# Mutational analysis of a minibinder against a bacterial corrinoid adenosyltransferase

The starting design was a 71-residue minibinder that lay with two helices against a bacterial corrinoid adenosyltransferase. All structures described here were computed models of the binder with its target, and all outcomes were predictions drawn from them, not measurements.

Target sequence: MARIYTRTGDDGTTGLIGGERVFKNSLRIEALGALDELNALIGVARALKLPERVDQILRMIQDHLFMLGTEIATPAAERRPETAVDLEAVQMLEEAIDFYEAKLTPLHKFILPGGGKAGAVLHLARAVARRAERQCVALSRSEEINMQLVSYLNRLSDLCFVIARFVNQHESVAESYPGSGSDSS

Starting binder sequence: MLSPEVRERADRFLEGVRFLKEQFGPASTLEQALGAMELQMKKFRRMGVPEEELRAVEEYLRRRIREIYAE

Computed backbone of the complex, before any changes:
């Protein structure tokens, strides 16, 4: 029977697509790890029984993040699979942001990240998406990468913010403001 | 029969699937890989791949993905 572990990485290295081995703390591996963490966190959010349309969008995002991982794992541009993230994928996020933002009560003050369980997890996903973006920007300074990936992650963090507010509103959870503690209902 | 271009692109996609399965272990699931396959199929449609070839490459990808996750 196959084992979960293989021991091929016990020397602190891992293989990339194309056979190149790199240290696990390289910028490319850091970017891959950030994408994996973000994908897993979106999976946690989906386990919290989201509205169906929100769940469907998050699932599509998980498919995008999987494909982005394969692209980042391939340092030689001529060997890369087709990019999963293009202008259309970024536009899909922008359309979703606009759709859900139109359903929200306008903010008059900065809000604290939190709310119900789903809202709180989505605020965390927002922050993790911002970190994943920074890791990809760091990689882009030394390696050629598809910069639409950076745009995608930027929009994804905005979508996480909007959806976090949407699910809190949907669950009738009041948002918190710095210093006041007042429910804005 | 897959044209050489379609086969090469499909094989690059499959190499990525195998890498992620190996890199992330049990957290990389068959369901996720099949979802990503749908994105790859969308790209083939945009390239103008003929309908008969689309069916063939989808069958090829599904078979290969299932084999990867059965290893």
């Amino acid at each position: 029977m196959a084992r979960i572990y293989t021991r091929t990485g016990d020397d602190g290295t891992t293989g990339l697509i194309g056979g190149e081995r790199v240290f696990k703390n390289s910028l490319r591996i850091e970017a891959l790890g950030a994408l994996d963490e973000l994908n897993a966190l979106i999976g946690v959010a989906r386990a919290l029984k989201l509205p169906e349309r929100v769940d469907q969008i998050l699932r599509m995002i998980q498919d995008h993040l999987f494909m982005l991982g394969t692209e980042i794992a391939t340092p030689a541009a001529e060997r890369r699979p087709e990019t999963a993230v293009d202008l259309e994928a970024v536009q899909m996020l922008e359309e979703a942001i606009d759709f859900y933002e139109a359903k929200l009560t306008p903010l008059h003050k900065f809000i604290l990240p939190g709310g119900g369980k789903a809202g709180a997890v989505l605020h965390l996903a927002r922050a993790v998406a911002r970190r994943a973006e920074r890791q990809c920007v760091a990689l882009s300074r030394s390696e050629e990468i598809n910069m639409q990936l950076v745009s995608y992650l930027n929009r994804l963090s905005d979508l996480c913010f909007v959806i976090a507010r949407f699910v809190n509103q949907h669950e009738s959870v009041a948002e918190s403001y710095p210093g006041s503690g007042s429910d804005s209902s | 029969m897959l044209s050489p271009e379609v086969r090469e692109r499909a094989d690059r996609f499959l190499e990525g699937v195998r890498f992620l399965k190996e890199q992330f272990g049990p957290a990389s699931t068959l369901e996720q890989a099949l979802g990503a396959m749908e994105l790859q199929m969308k790209k083939f449609r945009r390239m103008g791949v003929p309908e008969e070839e689309l069916r063939a490459v989808e069958e090829y990808l599904r078979r290969r993905i299932r084999e990867i996750y059965a290893e």

At the centre of the interface, binder residues Phe13, Val17 and Leu20 of helix 1 and Gln32, Ala36 and Leu39 of helix 2 covered the target helix bearing Asp63, His64, Phe66, Met67, Gly69 and Thr70. To one side, binder Phe19, Gln23 and Phe24 met a target surface that included Thr14, Leu32, Asp36 and Ala73, while Pro26 in the binder's connecting loop rested on target Ile4. On the other side, binder Arg9, Arg12, Glu15, Lys42, Lys43 and Arg46 engaged a highly charged target segment running from Glu78 to Glu88.

Mutations are always those of the binder. Each trial was built on and compared with the best design up to that point, termed the reference.

## The target-facing side of helix 1

In trial 1, F19A was predicted to be highly advantageous. Binder Phe19 had pressed against target Leu16, Ile17, Leu32 and Ala73, whereas the alanine only grazed Ala73. Elsewhere, binder Ala33 gained contact with target Phe66 and binder Arg12 with target Arg80, while binder Glu15 left target Ile17 and binder Glu31 lost its backbone hydrogen bond to target Arg59. The ring may have been too bulky for its site, so that removing it let the helices settle better. The variant became the reference.

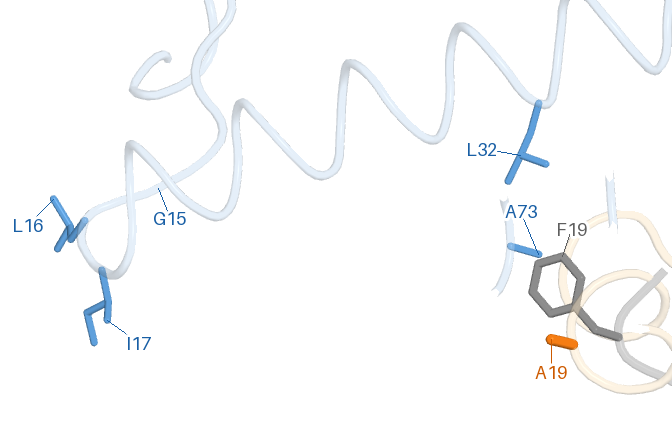
The F19A site with target Gly15, Leu16, Ile17, Leu32 and Ala73, showing the old side chain in gray, the new one in orange and target residues in blue. Throughout, dashed lines are the polar contacts of just the one model drawn; the text counts only contacts that most of the models share.

Trial 2 introduced F24L, and the modelled interface improved. Near the end of helix 1, the phenylalanine had lain against target Leu32, Gly33 and Asp36. Leucine kept only the Asp36 contact, and the salt bridge from binder Glu31 to target Arg59 disappeared. These losses did not explain the gain, although a smaller aliphatic group may have fitted more easily against the target helix. F24L was carried forward.

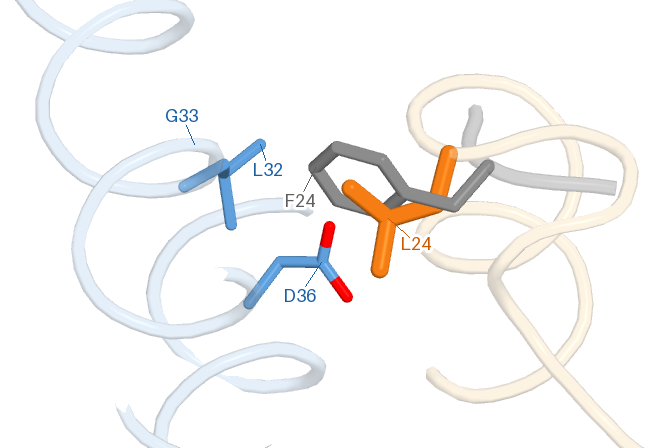
F24L beside target Leu32, Gly33 and Asp36.

With R12D in trial 3, computed binding went down sharply. Binder Arg12 had run along target Arg79 and Arg80, but the short aspartate scarcely reached Arg79. The salt bridge between binder Glu15 and target Arg79 was also lost, as was the contact of binder Val17 with target Phe66. Despite the nearby arginines, an acid probably suited this site poorly because it lacked reach and faced a segment that also held target Glu78 and Glu82. Arg12 was retained.

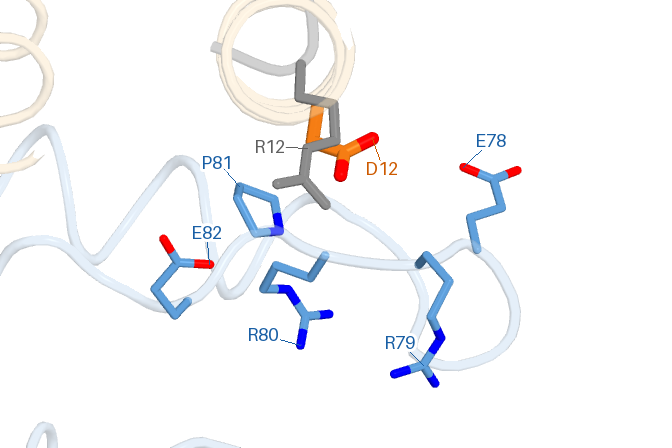
R12D and the target segment from Glu78 to Glu82.

Trial 4 combined E5K, Q23I and K43S and was predicted to be harmful. Binder position 5 had no lasting contact before or after. Binder Ile23 kept the glutamine's contact with target Leu32 and added Ala73. On helix 2, serine gave up the packing of Lys43 against target Glu82 and its hydrogen bond to the backbone of target Thr83, and binder Val17 also left target Phe66. Losing the lysine was a plausible cause, but the mutations were not separated, and the set was discarded.

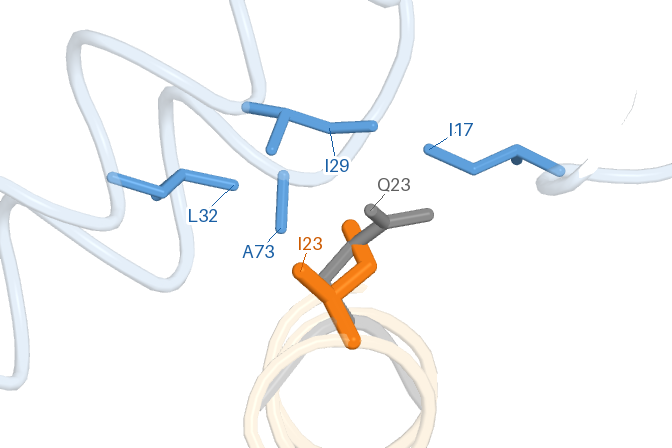
Q23I among target Ile17, Ile29, Leu32 and Ala73.

## The central patch around target Phe66 and Met67

The modelled interface deteriorated with Q32L in trial 5. Like the glutamine, the leucine on helix 2 lay against target Phe66, and it also reached target Gln62, while binder Arg12 gained a hydrogen bond to the backbone of target Arg80. The contacts therefore offered no clear reason for the decline. A polar amide may simply have been better suited to this edge of the patch. The reference was unchanged.

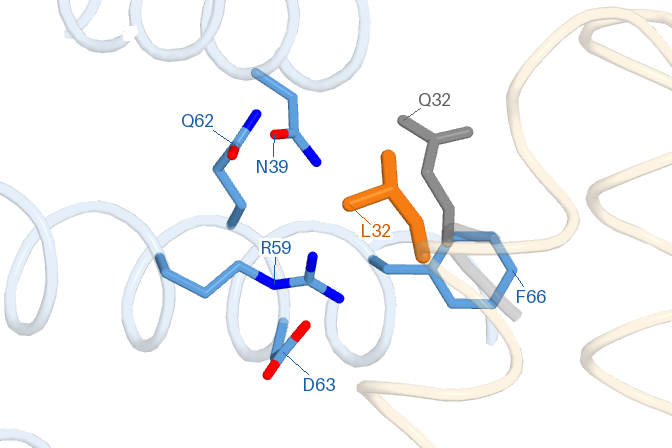
Q32L with target Asn39, Arg59, Gln62, Asp63 and Phe66.

In trial 6, L20E, L24H and A36D together were predicted to be severely damaging. In the reference, binder Leu20 covered target Phe66, Gly69, Thr70 and Ala73, binder Leu24 met target Asp36, and binder Ala36 sat on target Phe66 and Met67. The variant could not be placed reliably on the target. Burying carboxylates against a largely nonpolar surface strips them of water without offering a charged partner, which may have caused the failure, though no single mutation could be blamed. None was kept.

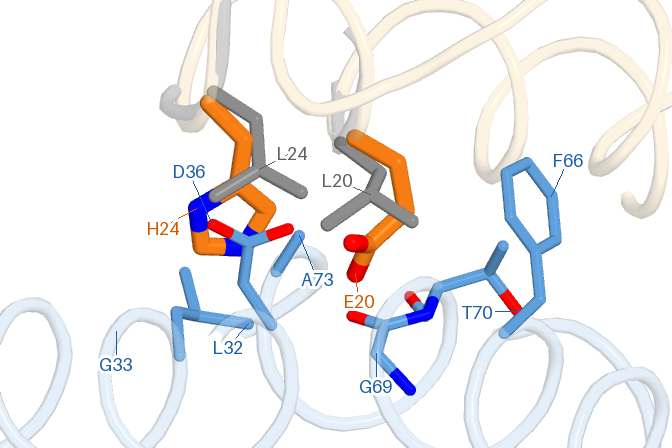
L20E and L24H, with the variant laid onto the reference pose, near target Leu32, Asp36, Phe66, Gly69, Thr70 and Ala73.

Trial 7 tested A36Y alone, and computed binding fell steeply. The methyl group of binder Ala36 had fitted against target Phe66 and Met67, and with tyrosine no dependable arrangement of the complex emerged. The helices probably approached too closely here to admit an aromatic ring. Alanine stayed.

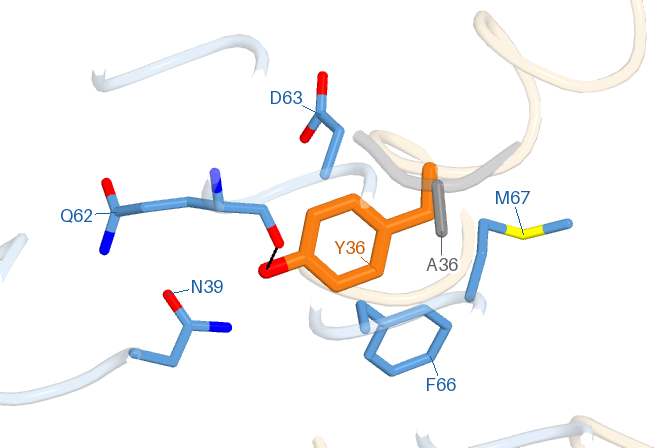
A36Y with target Asn39, Gln62, Asp63, Phe66 and Met67.

Pairing Q23I with L39V in trial 8 was predicted to be helpful. Binder Ile23 again added target Ala73 to the existing Leu32 contact, placing a nonpolar side chain between nonpolar neighbours. On helix 2, Val39 preserved the leucine's contacts with target Asp63, His64 and Met67 but not Ala84, and binder Val17 drew away from target Phe66. Q23I had now appeared in both an unfavourable and a favourable combination, so its own contribution remained uncertain. Both mutations entered the reference.

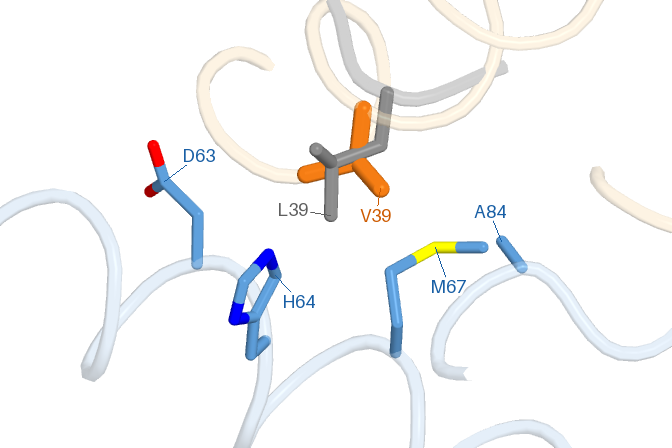
L39V facing target Asp63, His64, Met67 and Ala84.

## The charged rim and the binder's connecting loop

Trial 9 brought together V17M, S28M and R46H, and the modelled interface deteriorated markedly. Both methionines, one in helix 1 and one in the loop, settled against target Phe66, which their predecessors had only brushed. However, binder Arg46 had formed salt bridges with target Asp86 and Glu88, whereas histidine, shorter and mostly uncharged, made no persistent contact. Binder Ala19 also lost its packing against target Ala73. Either the missing salt bridges or crowding around Phe66 could have been responsible. The variant was set aside.

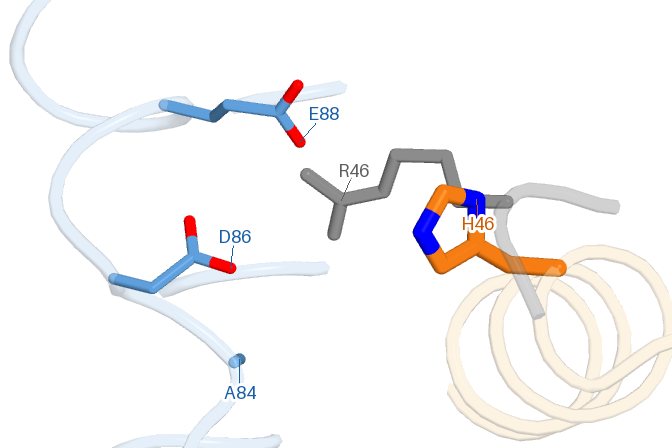
R46H opposite target Ala84, Asp86 and Glu88.

E15W, in trial 10, was predicted to be tolerated, with computed binding about level with the reference. The glutamate on helix 1 had formed a salt bridge with target Arg79, and the tryptophan instead lay against target Thr74 and Arg79. Packing by the broad indole ring apparently made up for the lost charge pair. With no advantage gained, Glu15 remained.

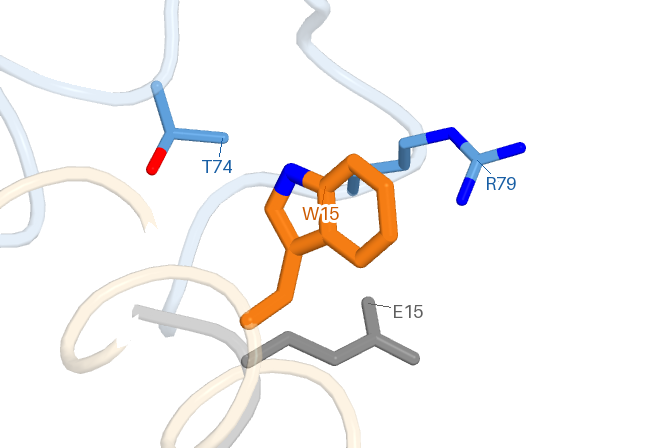
E15W next to target Thr74 and Arg79.

In trial 11, S28W lowered computed binding. The loop serine had made only glancing contact with target Phe66. Tryptophan reached target Asp36, Asn39, Leu65 and Phe66 and formed a hydrogen bond with Asp36. Binder Val17 and Leu24 gained packing against target Phe66 and Leu32, respectively, and binder Gln32 formed a hydrogen bond with target Asn39. The richer contacts did not account for the outcome, though accommodating the ring may have strained the loop. Serine was kept.

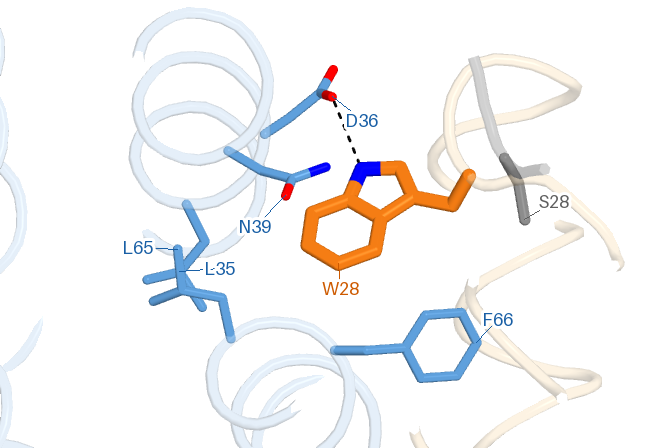
S28W with target Leu35, Asp36, Asn39, Leu65 and Phe66.

## The inner face of helix 2 and the adjoining end of helix 1

The A33V and A36L pair in trial 12 was predicted to be very harmful. Both binder alanines had lain against target Phe66, with Ala36 also touching target Met67, and enlarging them left the binder without a well-defined position. As both replacements were hydrophobic, excess volume was a likelier explanation than mismatched polarity. Neither was adopted.

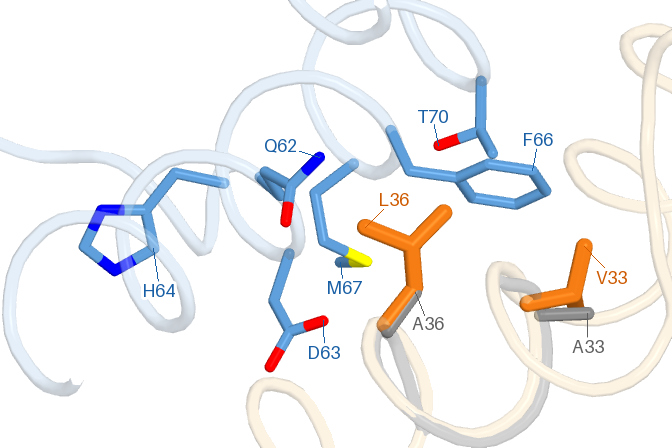
A33V and A36L, with the variant superposed on the reference pose, beside target Gln62, Asp63, His64, Phe66, Met67 and Thr70.

Trial 13 comprised I23V, A36Y and V39Y, and computed binding dropped greatly. In the reference, binder Ile23 contacted target Leu32 and Ala73, while binder Ala36 and Val39 together covered target Asp63, His64, Phe66 and Met67. The variant gave no trustworthy complex from which to read new contacts. A36Y alone had done the same in trial 7, so little could be inferred about the other two mutations. The reference stood.

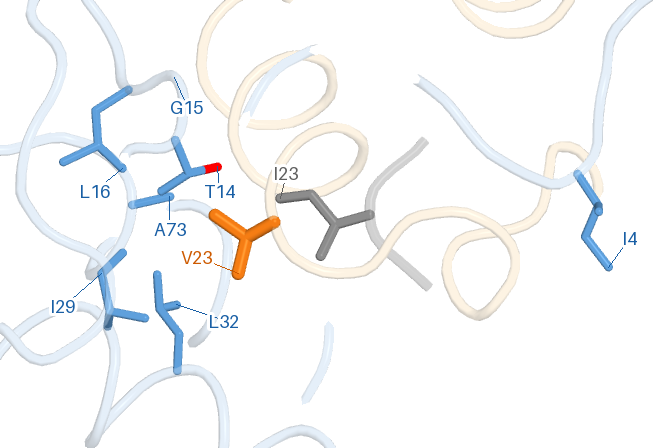
I23V with target Ile4, Thr14, Gly15, Leu16, Ile29, Leu32 and Ala73.

In trial 14, Q32W was predicted to be strongly damaging. Where the glutamine had rested on target Phe66, tryptophan also spread over target Asp36, Asn39 and Leu65 and formed a hydrogen bond with the backbone of target Gln62. Contacts along helix 1 changed as well. Binder Ala19 and Leu20 both lost target Ala73, binder Arg12 moved from target Arg80 to Pro81, binder Val17 regained target Phe66, and binder Glu22 formed a hydrogen bond with target Thr8. This pattern suggested that the large ring disturbed the seating of the neighbouring helix. Gln32 was retained.

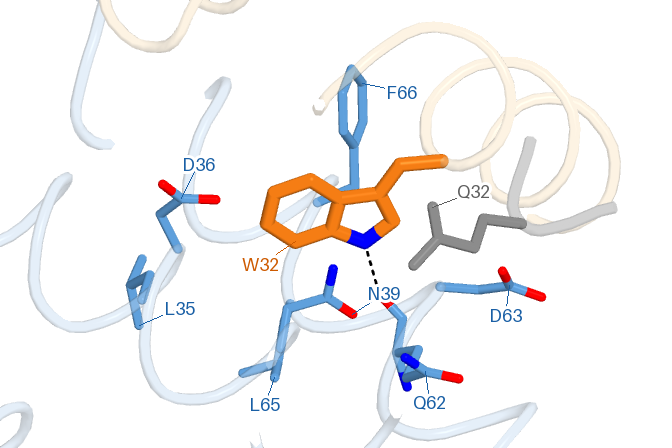
Q32W among target Leu35, Asp36, Asn39, Gln62, Asp63, Leu65 and Phe66.

When E22R, I23M and G35A were combined in trial 15, the modelled interface deteriorated. Binder position 22 had no stable partner with either charge. Binder Met23 kept target Leu32 but exchanged Ala73 for Arg28 and Ile29. Binder Ala35 only skimmed target Arg59 and Asp63, much as the glycine had skimmed Asp63, and binder Ala36 gained contact with that aspartate. Replacing a compact branched side chain with flexible methionine may have contributed, but this was not tested separately. The mutations were dropped.

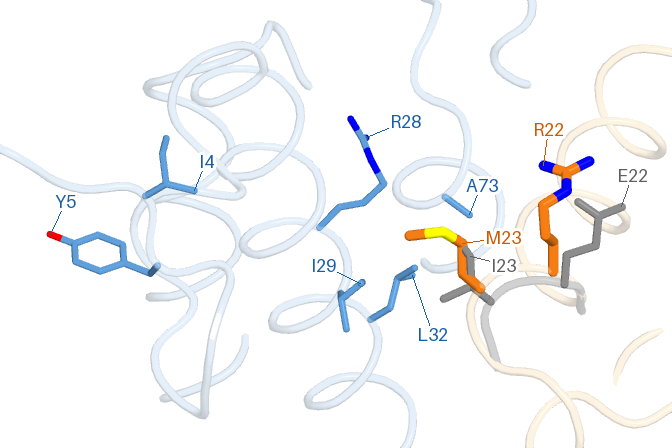
I23M and E22R with target Ile4, Tyr5, Arg28, Ile29, Leu32 and Ala73.

Trial 16 examined A36L by itself, and it was predicted to be highly damaging. The close fit of binder Ala36 against target Phe66 and Met67 again gave way to a complex that could not be modelled with confidence. A36L was thus sufficient to reproduce the outcome of trial 12, leaving the effect of A33V unknown. Every variant with aspartate, tyrosine or leucine here had behaved alike, consistent with a site that had room only for a very small residue. The reference kept its alanine.

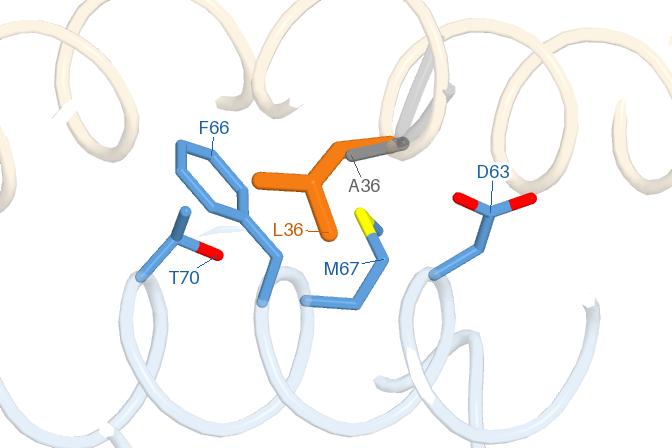
A36L, with the variant overlaid on the reference pose, against target Asp63, Phe66, Met67 and Thr70.

Computed binding went down substantially with L20Y and Q32F in trial 17. Binder Tyr20 preserved the leucine's contacts with target Phe66, Gly69, Thr70 and Ala73 and added Leu32, while binder Phe32 stayed on target Phe66. Farther away, binder Arg9 lost its packing against target Glu82, binder Arg12 shifted from target Arg80 to Pro81, and binder Lys43 lost its hydrogen bond to the target Thr83 backbone, although it and binder Val39 gained target Ala84. Extra aromatic bulk at the centre may have displaced the binder along the rim, but neither mutation was isolated. Both were rejected.

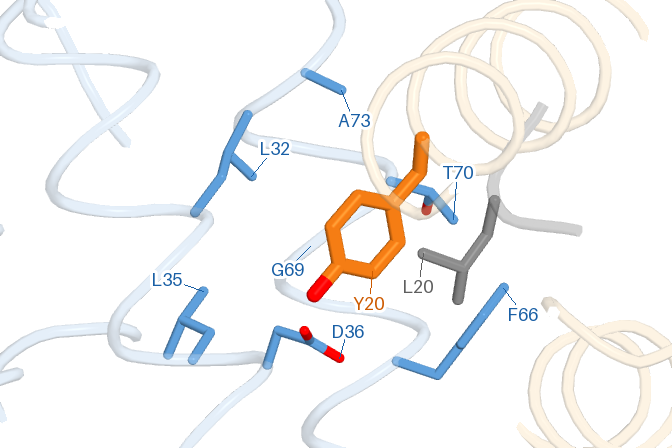
L20Y with target Leu32, Leu35, Asp36, Phe66, Gly69, Thr70 and Ala73.

## The target loop around Glu82

Trial 18 introduced R9N, R12K and M47K, which together were predicted to be advantageous. Binder Arg9 had packed against target Glu82 and formed a salt bridge with it, whereas asparagine lay on target Pro81 and formed a hydrogen bond with the Glu82 backbone. Binder Arg12 had contacted target Arg80 and bonded to its backbone, while lysine bonded to the backbone of target Glu78 and ran along Arg79, Arg80 and Pro81. On helix 2, where Met47 had made no sustained contact, Lys47 took over the packing and salt bridge with target Glu82.

Binder Val39 and Lys43 also gained target Ala84, although binder Glu5 came close to the like charge of target Glu82. Holding the loop more fully from both helices may have produced the gain, which could be credited only to the set. All three mutations were kept.

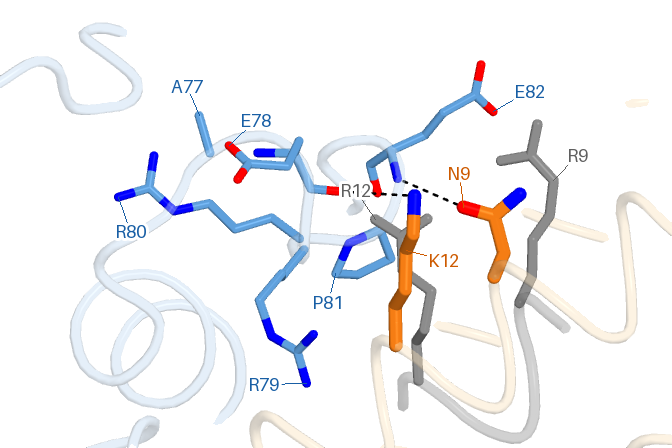
R12K and R9N along the target segment from Ala77 to Glu82.

## The interface as a whole

The best design overall was that of trial 18, which carried R9N, R12K, F19A, Q23I, F24L, L39V and M47K. Its interface was modelled with confidence, and its predicted binding was far better than that of the starting design.

Final binder sequence: MLSPEVRENADKFLEGVRALKEILGPASTLEQALGAMEVQMKKFRRKGVPEEELRAVEEYLRRRIREIYAE

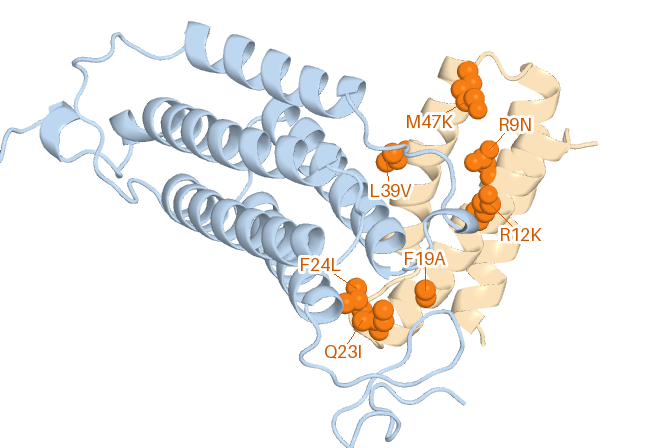
The whole final complex, with the target in pale blue, the binder in pale orange and side chains that differ from the start as orange spheres.

The predictions favoured a closely fitted, mostly nonpolar centre over target Phe66 and Met67, supplied by binder Phe13, Leu20, Ala33, Ala36 and Val39. The clearest requirement was a very small side chain at binder position 36. At position 32, polar glutamine fared better than the hydrophobic replacements tried. Toward target Leu32, Asp36 and Ala73, the models preferred alanine at binder position 19 and leucine at 24 over phenylalanine, and isoleucine at 23 belonged to a favourable pair.

Along the target segment from Glu78 to Glu88, the predictions favoured backbone hydrogen bonds and long basic side chains, provided by binder Asn9, Lys12, Lys43, Arg46 and Lys47, although most of this evidence came from combined mutations. Binder position 15 accepted either a glutamate pairing with target Arg79 or a tryptophan lying against it. The changes to avoid were aspartate at position 12, combinations that buried acids in the centre or removed Lys43 or Arg46, and added bulk at positions 28, 32 and 36. Around target Phe66, computed binding was better with side chains that fitted the available space than with larger ones that touched more of the target.